# Mutating a minibinder against Asgard ribosomal protein eL13

The target is eL13, a protein of the large ribosomal subunit, from the Asgard archaea. Its binding site is mostly helical, combining exposed hydrophobic side chains with charged ones. The binder is a 94-residue miniprotein.

Target sequence: MSFDIIAEPTVKSPRDGRPKRGRGFSSEETAQAGLTINEARRMGLIVDLRRKTVHPENVKALKQYMKDLEKLVASLAEEDKPAKVKDVAPADDLASLRAVKKTEVPMLVKAGIKTFEDLAYCDITKVAKKTGIDENRITAMVKAALRKV

Starting binder: VKFSLKEILIVLFFLRIYRLARRASKKGQSPEEFMQPLQKLGDYFPSYDSRRYAFEKFAEEFARLFFRQGGKLDEKEFRKLLRKFLKRFRIFLQ

A model of the two together, with the target as the first chain:
């Protein structure tokens, strides 16, 4: 599996009709590949709004790019199937982290944070609002939990 | 199985680390030259997003591995480390 997954737009030279690298995919090319302009840009694709043409090779390249990315994501995710153990996993001792005070543990549990994993990947702003704990302290807790996971 | 665009975008973001290492290996960059742009990638995540700190830890572990091996890019080891941190991000459980 290669990590070199690239989609480059192609247009035809007006001089001789030979393929050359375009400045970006047209909006219609991205649409035919199932992407909005915003989605394409977030994926790092360059969109050329001035060009209205649709080159079938560009649509095919975009669709192949999406297939290659989905295949890569699937290969990276294939071993992530823990059993039901996650559903009712034993709570971790959050107070074992230096960043977490014993008095804060009940507040974290009330906010839905029972394991180091829950703490490490939490939404810092949301947890701070639910617990009343300062965001800087929650950030320190996240960093400490990341060392345990 | 179809993956959300969000999941794909996160994987693409981590692949930028791979591309930086590939460039660094070709140029023979020092650890200092490699670490500066790598650390700047963390600015993509706002300070309230815990993924920022998971990314920083991934970047540190990868840089240590990369330079311990003489600046060589090993795709197999990168894949192992990436899978480890993608699990930590819970990207595929959303």
């Amino acid at each position: 599996m290669s990590f070199d997954i690239i989609a480059e737009p192609t247009v035809k030279s007006p001089r001789d009709g030979r393929p050359k690298r375009g400045r970006g995919f047209s909006s219609e090319e991205t649409a035919q590949a199932g992407l909005t302009i915003n989605e394409a840009r977030r994926m790092g694709l360059i969109v050329d709004l001035r060009r209205k043409t649709v080159h079938p090779e560009n649509v095919k390249a975009l669709k192949q790019y999406m297939k290659d990315l989905e295949k890569l994501v699937a290969s990276l995710a294939e071993e992530d199937k823990p059993a039901k153990v996650k559903d009712v996993a034993p709570a971790d001792d959050l107070a074992s982290l230096r960043a977490v005070k014993k008095t804060e543990v009940p507040m974290l549990v009330k906010a839905g944070i029972k394991t180091f994993e829950d703490l490490a990947y939490c939404d810092i702003t949301k947890v701070a609002k639910k617990t009343g704990i300062d965001e800087n302290r929650i950030t320190a807790m996240v960093k400490a939990a990341l060392r345990k996971v | 199985v179809k993956f959300s665009l969000k999941e794909i975008l996160i994987v693409l973001f981590f692949l930028r680390i791979y591309r930086l290492a590939r460039r660094a290996s070709k140029k023979g960059q020092s650890p200092e030259e490699f670490m500066q742009p790598l650390q700047k990638l963390g600015d993509y995540f706002p300070s309230y997003d815990s993924r920022r700190y998971a990314f920083e830890k991934f970047a540190e572990e990868f840089a240590r591995l990369f330079f311990r091996q003489g600046g060589k890019l090993d795709e197999k080891e990168f894949r192992k480390l990436l899978r480890k941190f993608l699990k930590r991000f819970r990207i595929f459980l959303q």

Initially, binder helices 1 and 4 lie against the target's N-terminus, M43 and L69–A77, while helix 3 meets target Y121, I124 and T139–L146. Nothing here is measured in a lab: the structures and the effects of mutations are all computer predictions.

Each mutant is built on, and compared with, the best design so far, called the reference. Residues belong to the binder unless marked as the target's.

## 1. K57→I, R83→K

With K57→I in helix 3 and R83→K in helix 4, the mutant is predicted to bind much more tightly. I57 keeps the lysine's packing on target L146 and adds target R147. K83 stays against target L76, but the salt bridge moves from target E79 to D80.

Nearby, E56 gains a salt bridge to target K143, and E60 and E61 to target R147. Removing a lysine beside this basic patch plausibly helps, though neither mutation is tested alone. Both enter the reference.

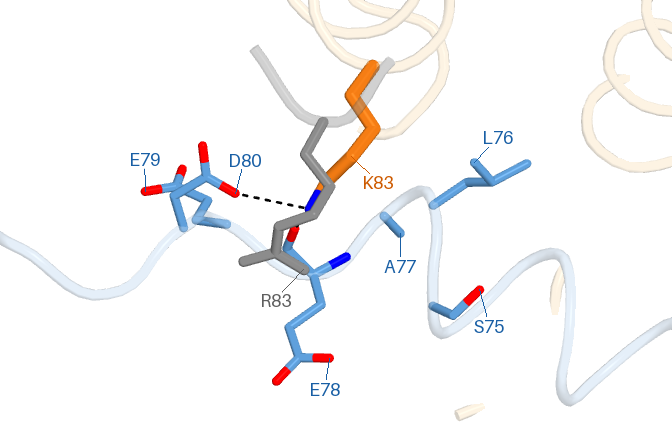
R83→K near target L76, E78, E79 and D80, with the old side chain gray, the new one orange and target residues blue. The close-ups each come from a single predicted structure, whose polar contacts are dashed; the discussion ignores those that don't recur across predictions.

## 2. Y18→R, E75→D, L82→M

Combining Y18→R in helix 1 with E75→D and L82→M in helix 4 is expected to hurt badly. R18 trades packing on target F3 for a salt bridge to target D4. The shorter D75 loses the glutamate's hydrogen bonds and packing with target S2 and F3, while M82 still touches target L76. F78 also leaves target F3, so stripping that ring of neighbors may be the problem. The reference stays.

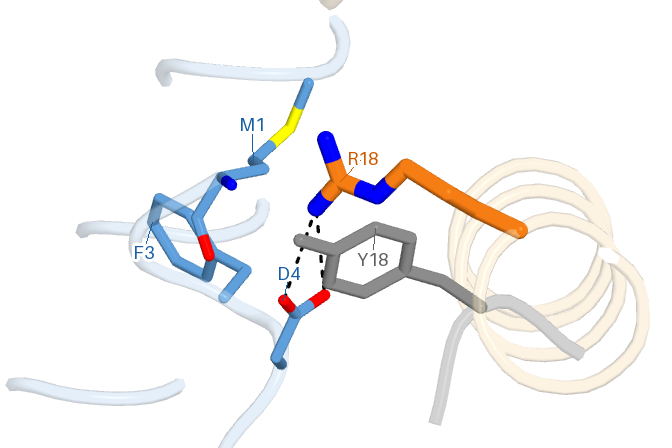
Y18→R beside target M1, F3 and D4.

## 3. R19→V, S50→Y, R79→Y

R19→V, S50→Y and R79→Y, in helices 1, 3 and 4, give a mutant predicted to bind better. V19 packs on target I5, where arginine bonded to the target F3 backbone. Y50 exchanges a hydrogen bond to the target A120 backbone for packing on target Y121 and L146. Y79 rests on target L72, whereas arginine contacted target F3 and S75.

All three replace hydrogen bonding with nonpolar contact, which probably suits these hydrophobic surfaces. They are carried forward together.

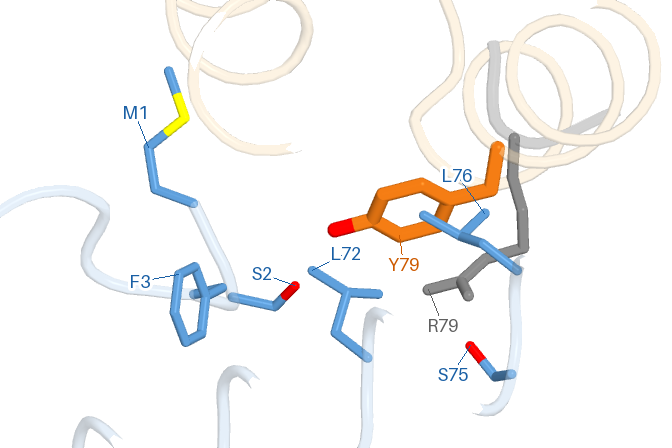
R79→Y among target F3, L72, S75 and L76.

## 4. Y50→F, A54→P

The helix 3 pair Y50→F and A54→P is predicted to bind far more weakly. F50 lacks the tyrosine's steady contacts with target Y121 and L146, although P54 packs on target L146, which alanine only grazed. Proline tends to distort helices and could be displacing F50, so the missing hydroxyl need not be responsible. Neither is kept.

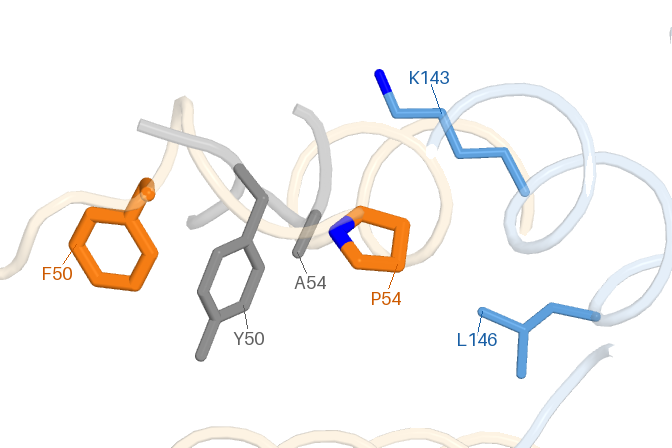
Y50→F and A54→P near target K143 and L146, with the old binder laid onto the new pose.

## 5. F3→M, L12→R, A54→E

This mutant carries F3→M in the N-terminal loop, L12→R in helix 1 and A54→E in helix 3, and is predicted to bind much worse. It yields no reliable binding arrangement, leaving only the old contacts to interpret. F3 covers target V73, A74 and A77, L12 sits on target M43 and L69, and A54 brushes target L146. Two new charges facing hydrophobic surfaces are a likely liability. The set is dropped.

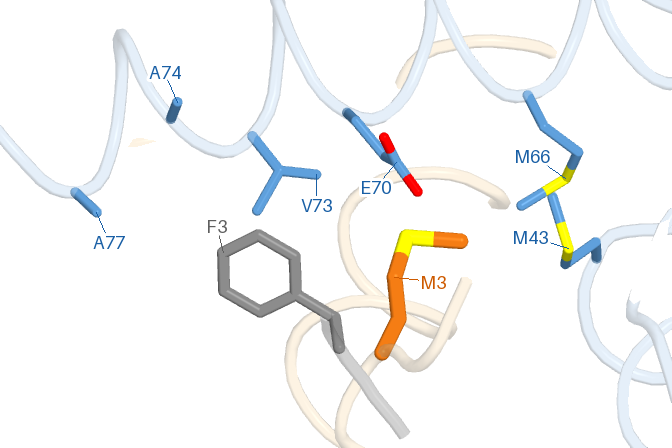
F3→M with target E70, V73, A74 and A77.

## 6. I8→T, Y50→Q, E56→Q

I8→T in helix 1, with Y50→Q and E56→Q in helix 3, is expected to hurt severely. Again the binder cannot be placed with confidence. In the reference, I8 packs on target L69, Y50 packs on target Y121 and L146, and E56 pairs with target K143. The mutations make two packing residues more polar and remove a complementary charge, any of which could matter. None is retained.

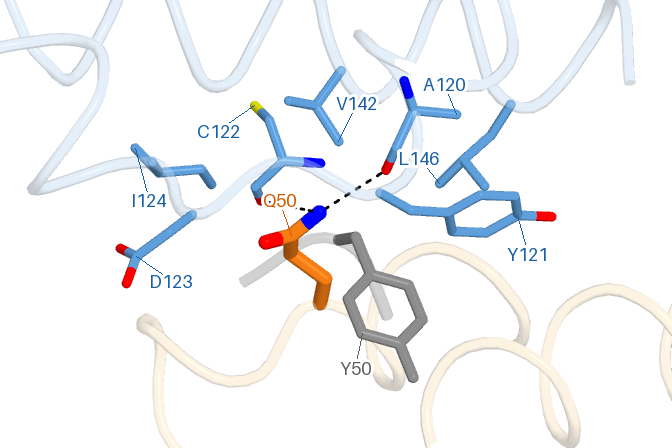
Y50→Q near target Y121, I124, V142 and L146.

## 7. I57→M, L86→F

With I57→M in helix 3 and L86→F in helix 4, predicted binding is far weaker. M57 retains target L146 but loses target K143 and R147. F86 extends from target L76 to V73 and A77, yet the whole binder shifts, and Y50 leaves target Y121. The bulkier ring may gain its contacts at the expense of helix 3's fit. The reference is unchanged.

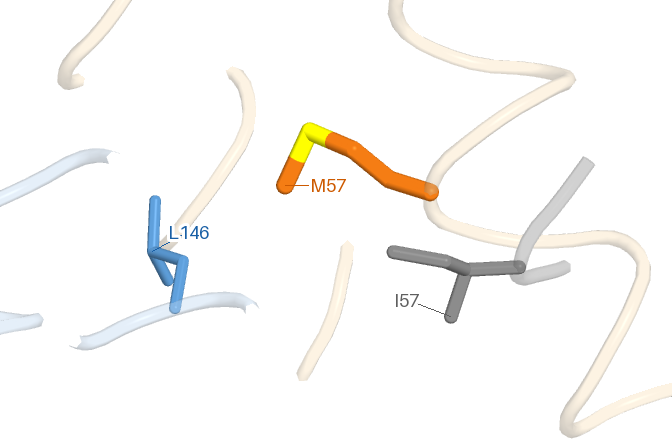
I57→M beside target L146, with the old binder laid onto the new pose.

## 8. D74→S

On its own, D74→S in the loop before helix 4 is predicted to bind more tightly. Neither side chain contacts the target steadily. Elsewhere, L12 and L15 gain target I6 and Y18 regains target F3, while V19 loses target I5 and E60 loses its bridge to target K143. The effect appears indirect, perhaps through loop shape or charge. S74 joins the reference.

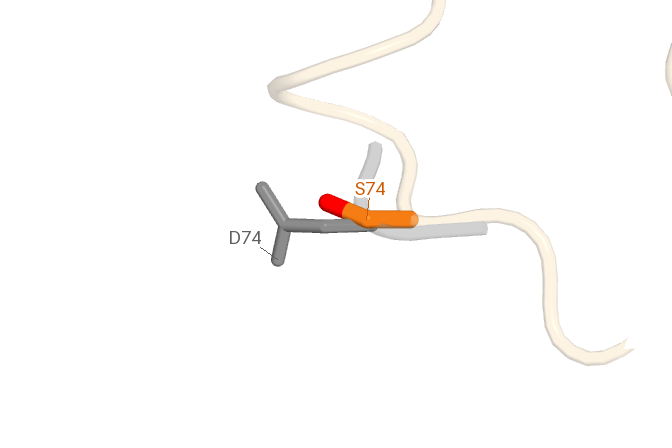
D74→S, with no target residue close enough to draw.

## 9. Y18→W, L86→I

Y18→W in helix 1 plus L86→I in helix 4 makes a mutant predicted to bind much worse. Tyrosine packs on target F3, but the larger tryptophan only skims target F3 and I5. I86 keeps the leucine's contact with target L76. L12 and L15 both lose target I6, suggesting a poorer fit around the target's N-terminus. Both mutations are discarded.

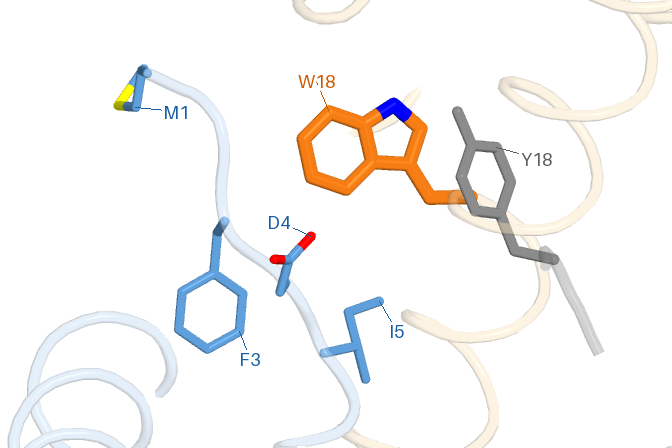
Y18→W near target F3, D4 and I5.

## 10. I8→R, L9→I

Two neighboring helix 1 mutations, I8→R and L9→I, are expected to hurt considerably. R8 keeps target L69, adds target V73 and forms a salt bridge with target E70. I9 adds target E39 to the leucine's R42 and M43 contacts. However, L5 loses target R42, L15 loses target I6 and Y18 loses target F3. The local gains may come with a less favorable seating of the helix. The reference stands.

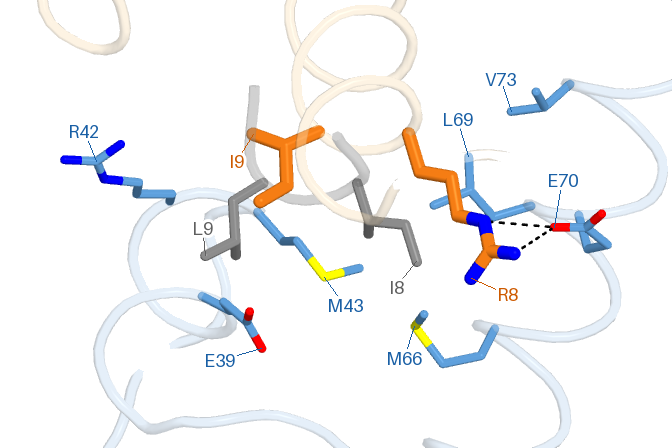
I8→R and L9→I facing target R42, M43, L69, E70 and V73.

## 11. L9→M, R88→F

Pairing L9→M in helix 1 with R88→F in helix 4 gives far weaker predicted binding, and no dependable model of the complex. L9 normally packs on target R42 and M43. R88 packs on target L146 and R147 and hydrogen-bonds to their backbones, while its own backbone bonds to target Y121. A phenylalanine side chain cannot make such hydrogen bonds, which makes it a plausible culprit. The pair is dropped.

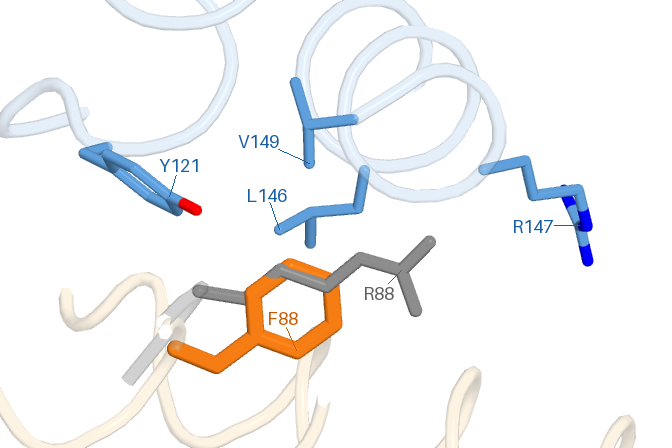
R88→F with target Y121, L146, R147 and V149.

## 12. V1→S, L9→M

With V1→S at the N-terminus and L9→M in helix 1, the binder is predicted to bind much more weakly. S1 hydrogen-bonds to target E70, where valine had no lasting contact, and M9 keeps target R42 and M43. L5 loses target R42 and L15 loses target I6, but the contacts don't really explain so large a drop. Neither mutation stays.

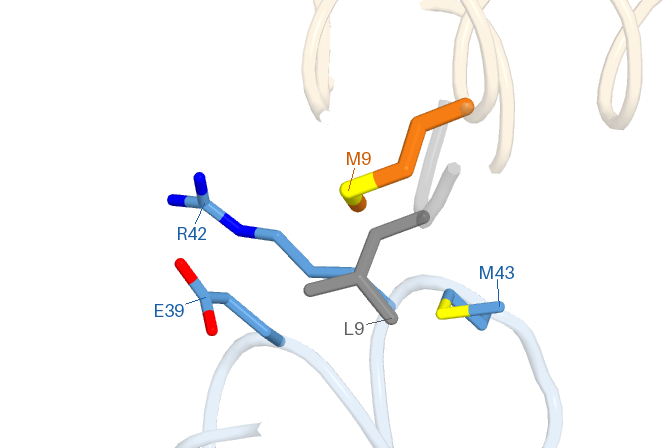
L9→M against target E39, R42 and M43.

## 13. F45→S, R88→F

F45→S, in the loop before helix 3, together with R88→F in helix 4 is expected to hurt greatly. No trustworthy binding mode emerges. F45 has no steady target contact, though it might support the fold. This second result with F88 strengthens the case that the arginine's bonds to the target L146 and R147 backbones matter, without isolating them. The reference is retained.

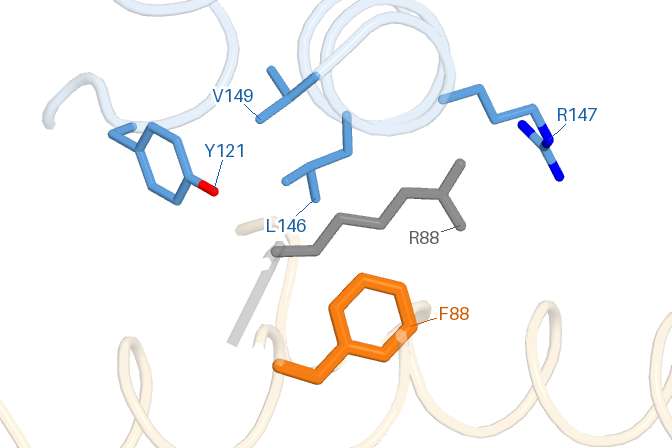
R88→F near target Y121, L146 and R147, with the mutant laid onto the earlier design's pose.

## 14. L5→I, Y48→K, L86→Y

The combination of L5→I in helix 1, Y48→K in the loop before helix 3 and L86→Y in helix 4 is predicted to bind far worse. I5 moves from target R42 to E39 and M43. K48 loses the tyrosine's packing on target I124 and E135 and its hydrogen bond to the latter, forming no salt bridge in return. Y86, like F86 earlier, spreads from target L76 onto V73 and A77.

Y53 and R88 also lose contacts, so a weakened hold on the target's C-terminal region is a reasonable explanation. All three are rejected.

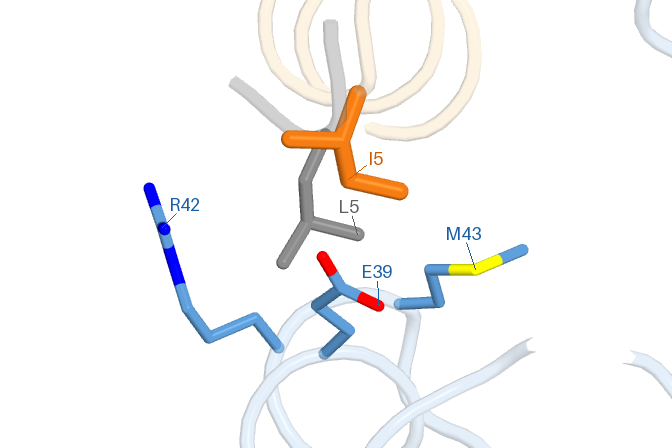
L5→I beside target E39, R42 and M43.

## 15. F3→Y

The single mutation F3→Y, in the binder's N-terminal loop, is predicted to bind much more weakly. The ring still covers target V73, A74 and A77, but L5 loses target R42, and L12 and L15 lose target I6. The added hydroxyl may fit poorly on this nonpolar patch and disturb helix 1. Phenylalanine stays.

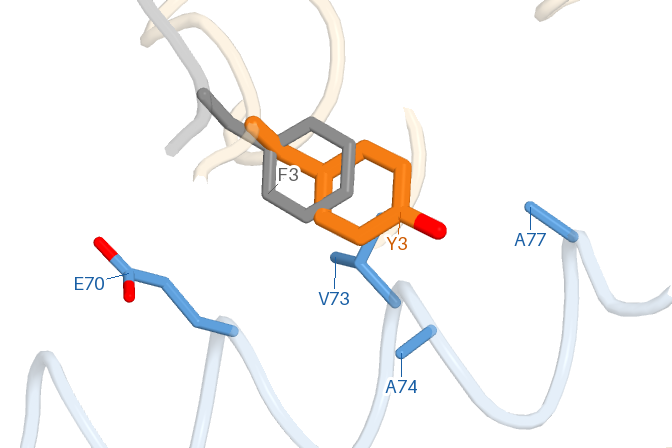
F3→Y over target E70, V73, A74 and A77.

## 16. L15→E

L15→E alone, in helix 1, is expected to hurt a great deal. Leucine packs against target F3, I6, A7 and L72, whereas glutamate holds none of them. The binder shifts, with I8 leaving target L69 and L12 leaving target I6. Burying a carboxylate in this hydrophobic cluster is probably too costly. L15 is kept.

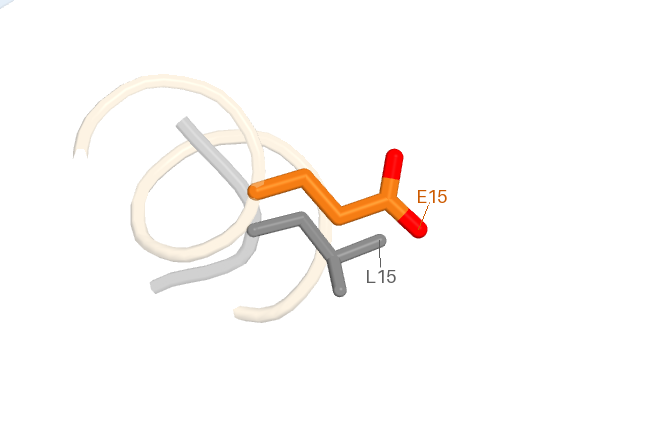
L15→E, with the old binder laid onto the new pose and no target residue close enough to draw.

## 17. L9→M, S47→A, E75→D

With L9→M in helix 1, S47→A in a loop and E75→D in helix 4, the mutant is predicted to bind worse. M9 keeps target R42 but loses M43, and neither residue at 47 makes steady contact. D75 gives up the glutamate's packing and hydrogen bond with target F3 and only grazes target M1. As in mutant 2, aspartate seems too short. The reference does not change.

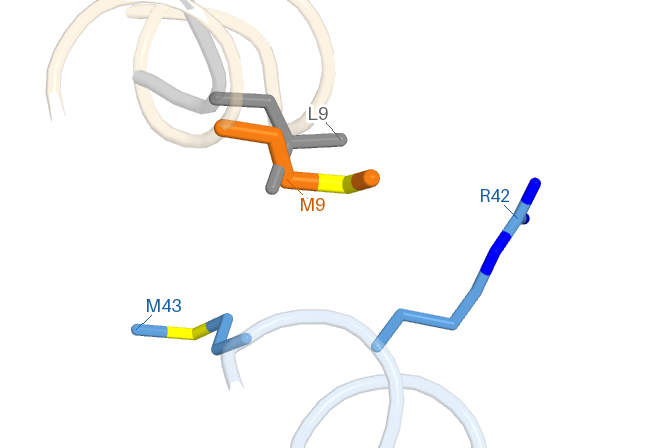
L9→M next to target R42 and M43.

## 18. L9→M, Y50→K

L9→M in helix 1 with Y50→K in helix 3 is predicted to bind far more weakly. M9 retains target R42 and M43, while K50 swaps packing on target Y121 for a hydrogen bond to the target C122 backbone. L15 also loses target I6 and L72. Since M9 accompanies a milder decline in mutant 17, losing the tyrosine probably contributes. Neither is adopted.

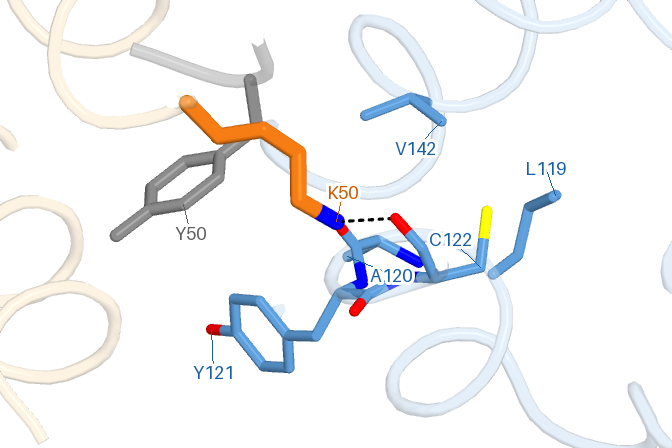
Y50→K near target A120, Y121, C122 and V142.

## The best design and what the target wants

Mutant 8 is the best overall and is predicted to bind far better than the start. It carries R19→V, S50→Y, K57→I, D74→S, R79→Y and R83→K.

Final binder: VKFSLKEILIVLFFLRIYVLARRASKKGQSPEEFMQPLQKLGDYFPSYDYRRYAFEIFAEEFARLFFRQGGKLSEKEFYKLLKKFLKRFRIFLQ

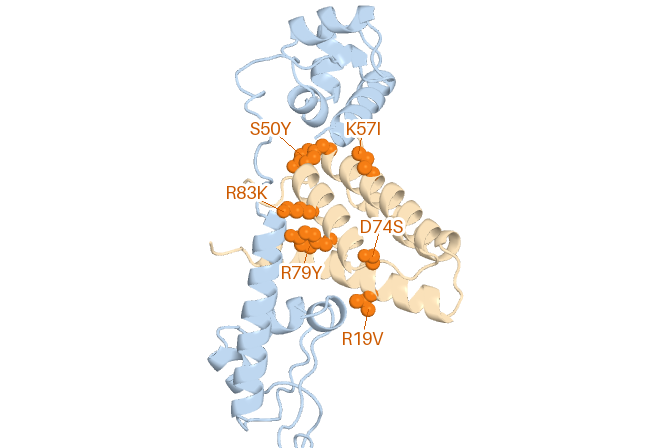
The final complex, with the target pale blue, the binder pale orange and side chains that differ from the start as orange spheres.

The predictions favor a hydrophobic face on helix 1: I8 on target L69, L9 and L12 on target M43, and L15 among target F3, I6, A7 and L72. The binder's F3 covers target V73, A74 and A77. Y18, E75 and Y79 surround target F3, while L82 and L86 meet target L76.

On the target's C-terminal region, they favor aromatic packing from Y48, Y50 and Y53, and isoleucine at 57 against target L146 and R147. Complementary charges border the packing: E56 and E60 face target K143 and R147, and K83 faces target D80. R88 supplies hydrogen bonds to the target backbone.

The clearest things to avoid, each tested alone, are tyrosine at 3 and glutamate at 15. Evidence from combined mutations also argues against replacing L9, Y18, Y50, L86 or R88, or shortening E75. Extra contacts at one position are not enough: the predictions favor side chains that let the rest of the interface stay seated.